An arginine projects from a helix near the C-terminus of SecB, a protein export chaperone, here from Rhodobacterales. Around it lies the site for a nanobody: this charged helix, a second helix and an adjoining strand.

Target: MQPDIQVAVSLDARKRPADHQYEVINKFKVTSKNKVNGDTLFLMELEYGGIFHVEGVADEQMHPFLLIECPRLLFPFIRRIISDVTRDGGFPPLNVDTVDFLALYRQELARRAAETQPAQVS

Starting nanobody: EVQLVESGGGQVETGGSLRLSCQASGSTESISSMAWFRQRPGKEREFVATIDYLTDKTTYGSSVKGRFTISRDNAKSTVYLQMNSLKPEDTAVYYCYAFKFFSSSWGQGTQVTVSS

All structures and outcomes are computed, with each mutation's effect inferred from a predicted interface rather than measured. Numbering runs sequentially along each chain, not by an antibody scheme.

The arginine is target R112. The binder's CDR3 and framework lie along its helix, from L104 to T116, while CDR2 reaches between the target's A13 to K15 stretch and the helix carrying M62, H63 and L66. The starting nanobody is the first running best.

## Positions 52, 100 and 101

D52K+K100Y+F101D ranks far worse. In CDR2, D52 hydrogen-bonds to target H63; in CDR3, K100 only grazes target R111, while F101 rests against L67 and E108. The variant has no reliable pose, and the three mutations cannot be judged separately.

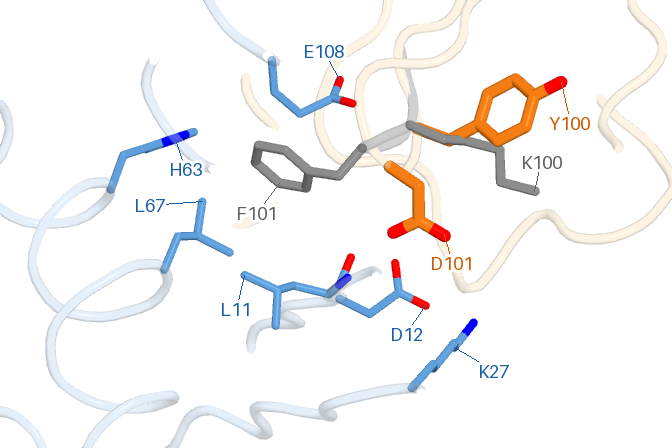
F101D and K100Y are overlaid on the earlier pose near target L67 and E108, with old side chains gray, new ones orange and target residues blue. The close-ups each come from a single predicted structure, whose polar contacts are dashed; the discussion ignores those that don't recur across predictions.

## Position 102

F102E is predicted to weaken binding greatly. This CDR3 ring lies against target S10, L11, L104 and E108. Glutamate would put a charge among leucines and beside another acid, which may be why no convincing complex emerges.

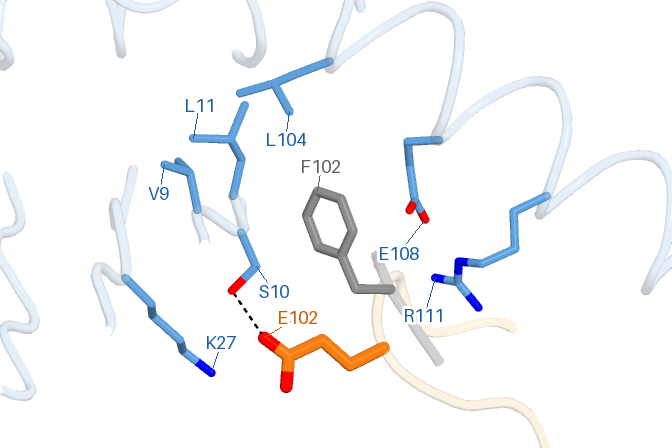
F102E is shown with target S10, L11, L104 and E108.

## Position 101

F101S is computed to be strongly unfavorable, leaving the placement uncertain. Serine is probably too small and polar to replace the ring's contact with target L67 and E108.

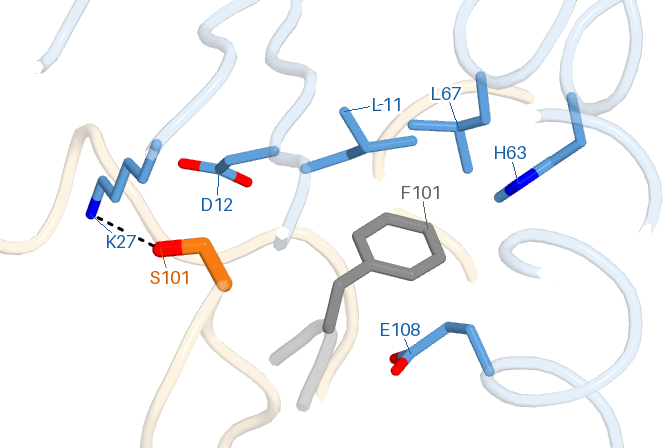
F101S is shown with target L11, L67 and E108.

## Position 54

With L54E, the design ranks far worse and lacks a dependable pose. This CDR2 leucine nestles among target A13, R14, H63 and L66. Despite the nearby arginine, the spot seems to need nonpolar contact more than an opposite charge.

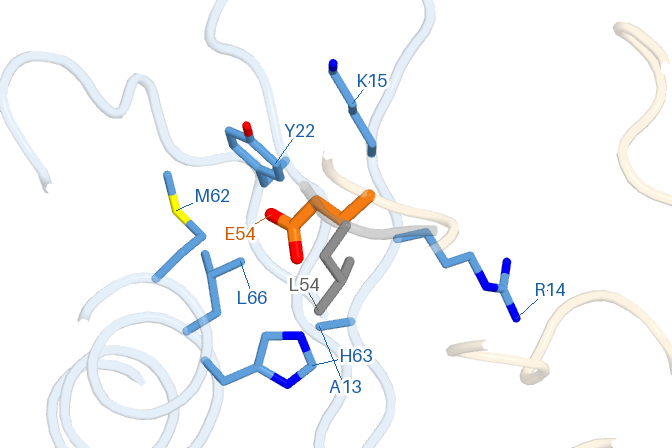
L54E is overlaid on the earlier pose among target A13, R14, H63 and L66.

## Position 103

S103H also ranks far worse. The CDR3 serine only brushes target R111, so its contacts do not explain why histidine leaves the complex ill-defined.

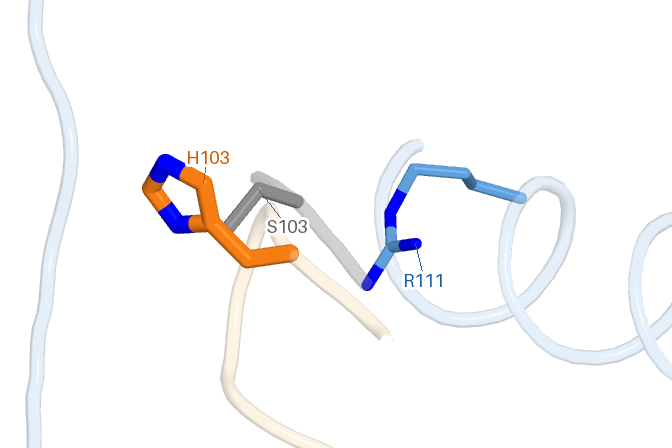
S103H is shown beside target R111.

## Lysine at 101

F101K is expected to weaken binding sharply. Lysine could in principle pair with target E108, but no credible pose results. Together with the serine variant, this suggests that the ring's broad nonpolar surface is what counts beside L67.

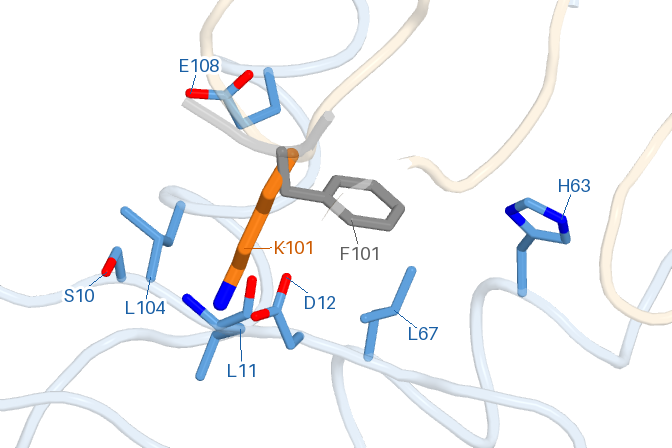
F101K is overlaid on the earlier pose near target L67 and E108.

## Positions 99, 100 and 104

F99V+K100R+S104E is computed to be highly unfavorable. Within CDR3, F99 leans on target R112, K100 lies near R111, and S104 hydrogen-bonds to R111 and E115. The variant shrinks the ring and brings an acid toward E115, but its pose is unreliable and no single mutation can be blamed.

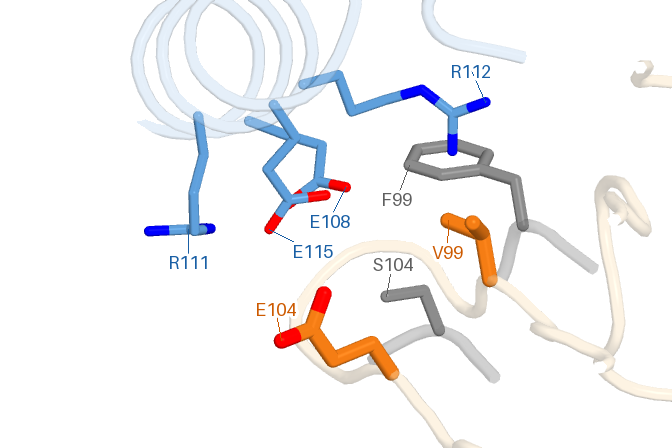
F99V and S104E are shown with target E108, R111, R112 and E115.

## Position 97

Y97R ranks far worse, with no settled placement. The tyrosine, at the base of CDR3, touches target T116. Another positive charge may be unwelcome near the target's R111 and R112.

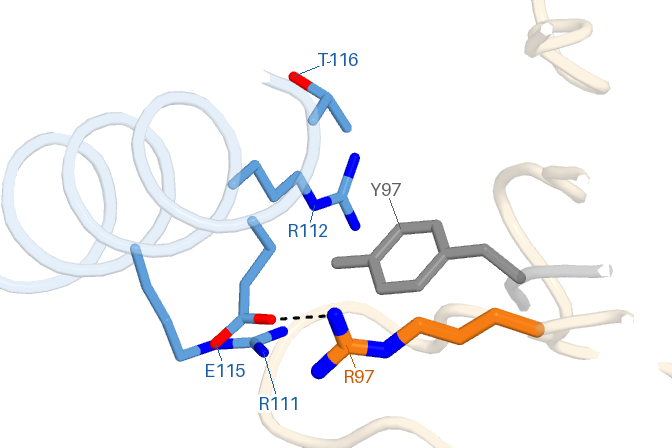
Y97R is shown with target R111, R112, E115 and T116.

## Position 50

T50W is predicted to weaken binding, though less severely. The CDR2 threonine makes only glancing contact with target R112. Tryptophan may crowd the interface, but the pose is too uncertain to tell.

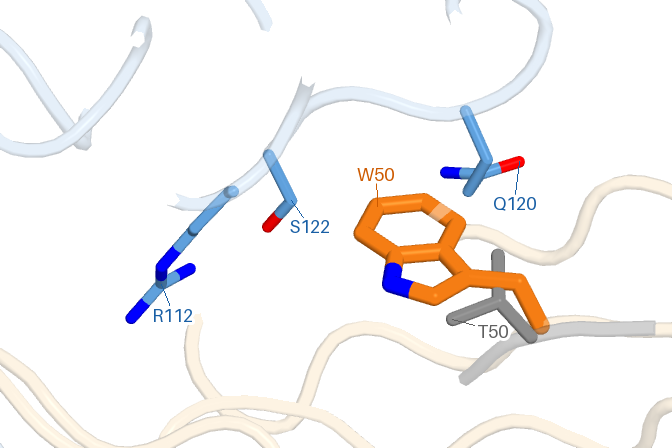
T50W is shown with target R112, Q120 and S122.

## Positions 32, 55 and 100

S32N+T55L+K100S ranks better and becomes the running best. In CDR1, where serine had no steady partner, N32 hydrogen-bonds to the backbone of target A13. In CDR2, L55 extends the threonine's contact with target M62 to D59 and H63. S100 stays marginal but removes a positive charge near target R111.

Elsewhere, binder K57 gains a salt bridge to D59 and F101 reaches L11, while D52 loses its packing against H63. Any of the three mutations could contribute to the gain.

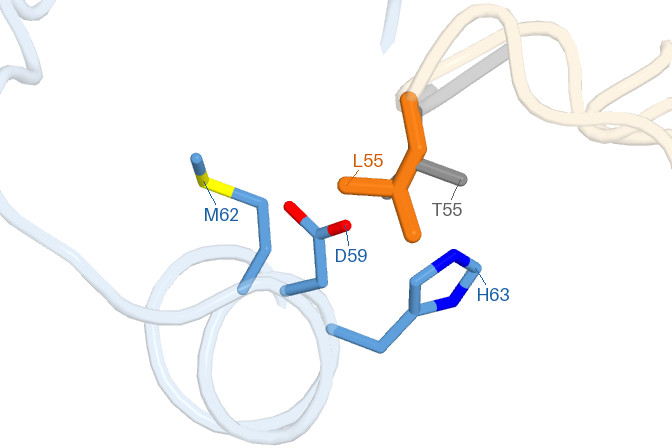
T55L is shown against target D59, M62 and H63.

## Position 99

F99R leaves the ranking essentially unchanged and is not kept. The phenylalanine touches target E108 and R112; arginine still lies against R112, at the price of bringing like charges together. Binder D56 gains a salt bridge to K15, and several hydrogen bonds are exchanged. These gains and losses may roughly cancel.

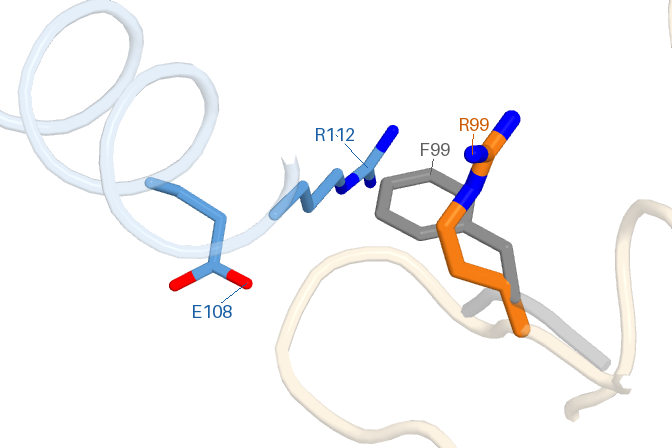
F99R is shown with target E108 and R112.

## Aspartate at 54

L54D is computed to be very unfavorable. In the running best, the leucine contacts target A13, R14, K15, H63 and L66, and its backbone hydrogen-bonds to Y22. Like glutamate, aspartate yields no trustworthy pose, plausibly because a carboxylate is costly to bury here.

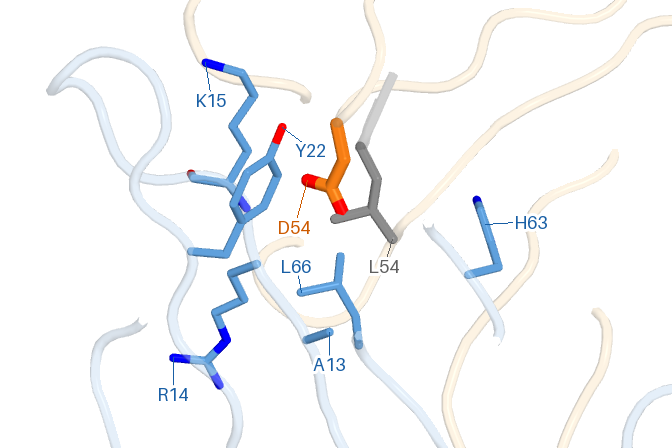
L54D is overlaid on the earlier pose among target A13, R14, K15, H63 and L66.

## Positions 30, 101 and 102

S30K+F101N+F102M ranks far worse, and its placement is doubtful. S30 in CDR1 hardly meets target D12, whereas the two rings together cover S10, L11, L67, L104, Y105 and E108. Their loss is the likely cause given the earlier single mutations, though this variant cannot establish it.

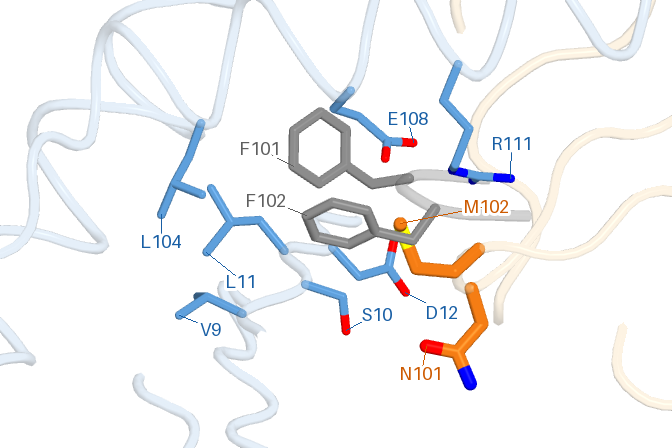
F102M and F101N are shown with target S10, L11, L104 and E108.

## Tyrosine at 54

L54Y is predicted to weaken binding drastically, again without a clear pose. Tyrosine is uncharged but larger, flatter and more polar than leucine. Taken with the two acids, it suggests that the space between target A13 and L66 selects for shape as well as nonpolar character.

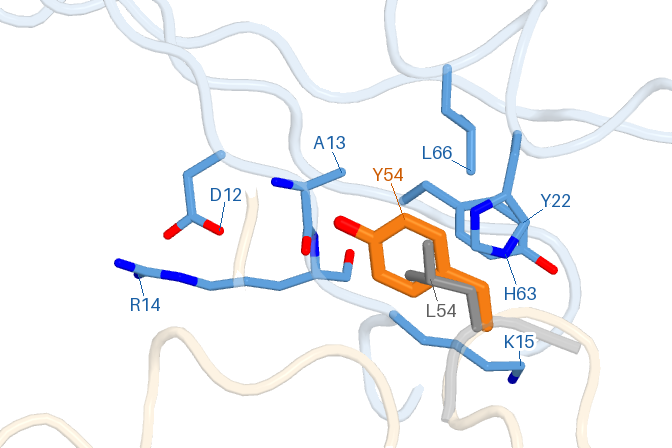
L54Y is overlaid on the earlier pose among target A13, R14, H63 and L66.

## Tryptophan at 103

S103W ranks about level with the running best, which stays in place. The serine skims target E108 and R111, while tryptophan finds no steady partner, and hydrogen bonds from binder L54, F102 and S104 drop out. Since this large ring is tolerated, bulk alone hardly explains the histidine result, although that came in a different background.

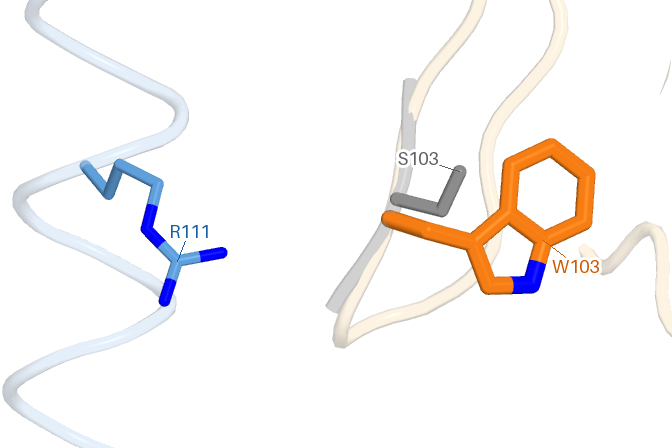
S103W is shown beside target R111.

## Isoleucine at 97

Y97I is predicted to strengthen binding and is carried forward. Isoleucine gives up the tyrosine's contact with target T116 and makes no steady one of its own. New hydrogen bonds link binder N32 to R112, the S100 backbone to R111, and framework W106 to E115. Contacts from L54 to Y22, L55 to D59 and W106 to T116 lapse.

The benefit therefore looks indirect: a compact, uncharged side chain, unlike the arginine tried earlier, may let the binder settle better against the helix.

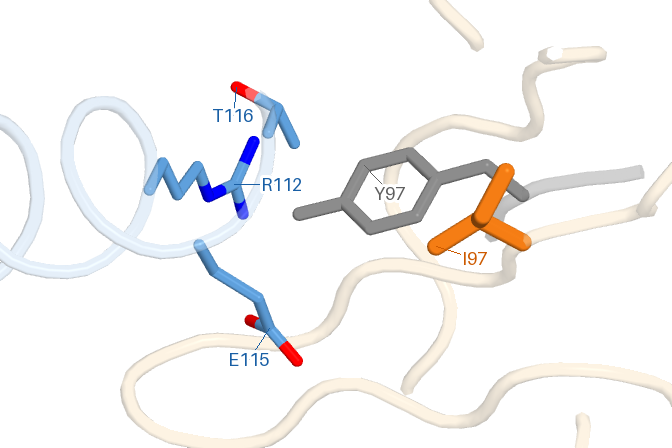
Y97I is shown with target R112, E115 and T116.

## Position 32

N32D is computed to be favorable and joins the running best. The asparagine's hydrogen bond to target R112 becomes a salt bridge, with almost no change in side-chain size. Binder L55 also regains D59, and D56 pairs with K15. Charge complementarity with R112 is the simplest explanation.

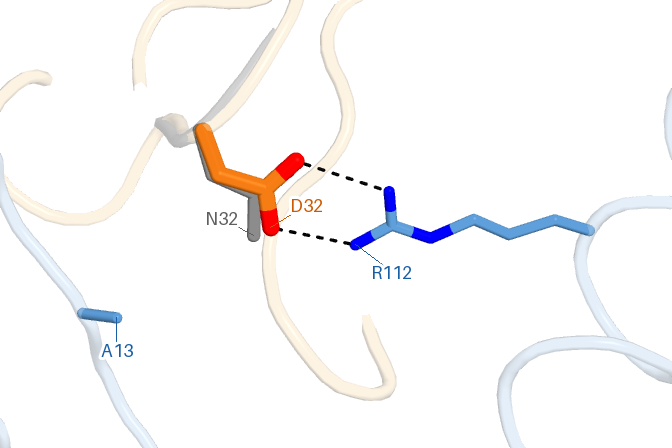
N32D is shown with target A13 and R112.

## Threonine at 99

F99T ranks worse and is dropped. The phenylalanine now spans target R112 and T116, whereas threonine reaches only R112; a new hydrogen bond from binder S30 to D12 evidently does not compensate. Since arginine was tolerated earlier, reach may matter more here than aromaticity.

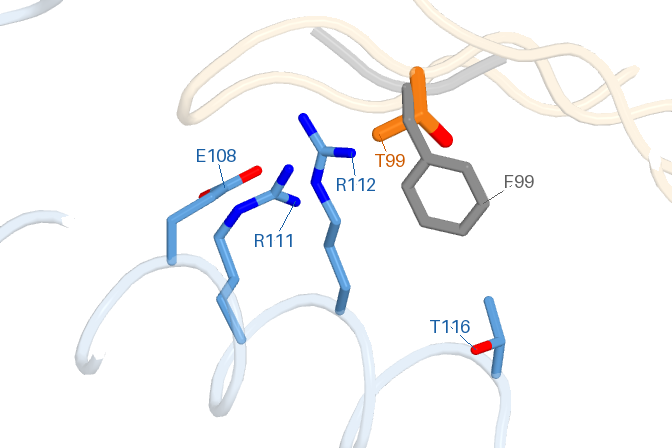
F99T is shown with target R112 and T116.

## What the target wants

The best design overall carries S32D+T55L+Y97I+K100S. It ranks far better than the start and has a confidently predicted interface.

Its sequence: EVQLVESGGGQVETGGSLRLSCQASGSTESIDSMAWFRQRPGKEREFVATIDYLLDKTTYGSSVKGRFTISRDNAKSTVYLQMNSLKPEDTAVYYCIAFSFFSSSWGQGTQVTVSS

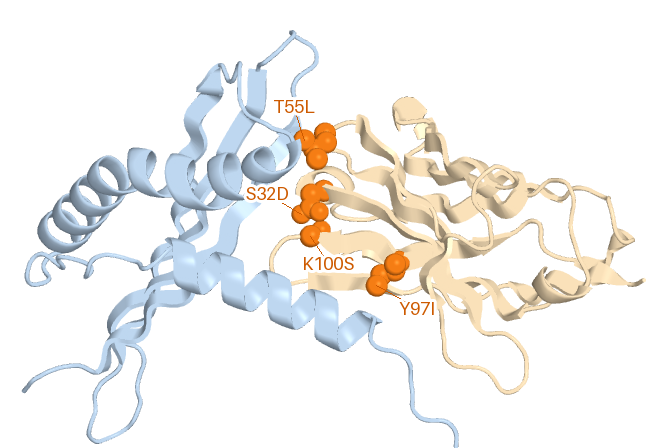
The final complex is shown with the target pale blue, the binder pale orange and the side chains that differ from the start as orange spheres.

The predictions favor a nonpolar core. Binder F101 and F102 cover the surface around target L11, L67, L104 and E108, while L54 fits among A13, R14, H63 and L66. Every variant altering one of these three ranks far worse. Leucine at 55 adds coverage of M62 and H63, though it was introduced only in combination.

Around that core, the predictions favor matched polar partners, most clearly an aspartate at binder 32 facing target R112. The modelled interface also pairs binder D56 with K15, K57 with D59, D52 with H63, S104 with R111 and E115, and W106 with E115, although none of these was tested alone. Position 99 appears to need a side chain long enough to lie along R112, and position 97 does best with compact, nonpolar isoleucine. Serine suffices at 100 and 103.

The predictions argue against charged or small polar residues in place of the two core rings, acids or tyrosine at 54, arginine at 97, threonine at 99, tryptophan at 50 and histidine at 103. A nearby opposite charge on the target is not, in these models, reason enough to give up a well-fitted nonpolar side chain.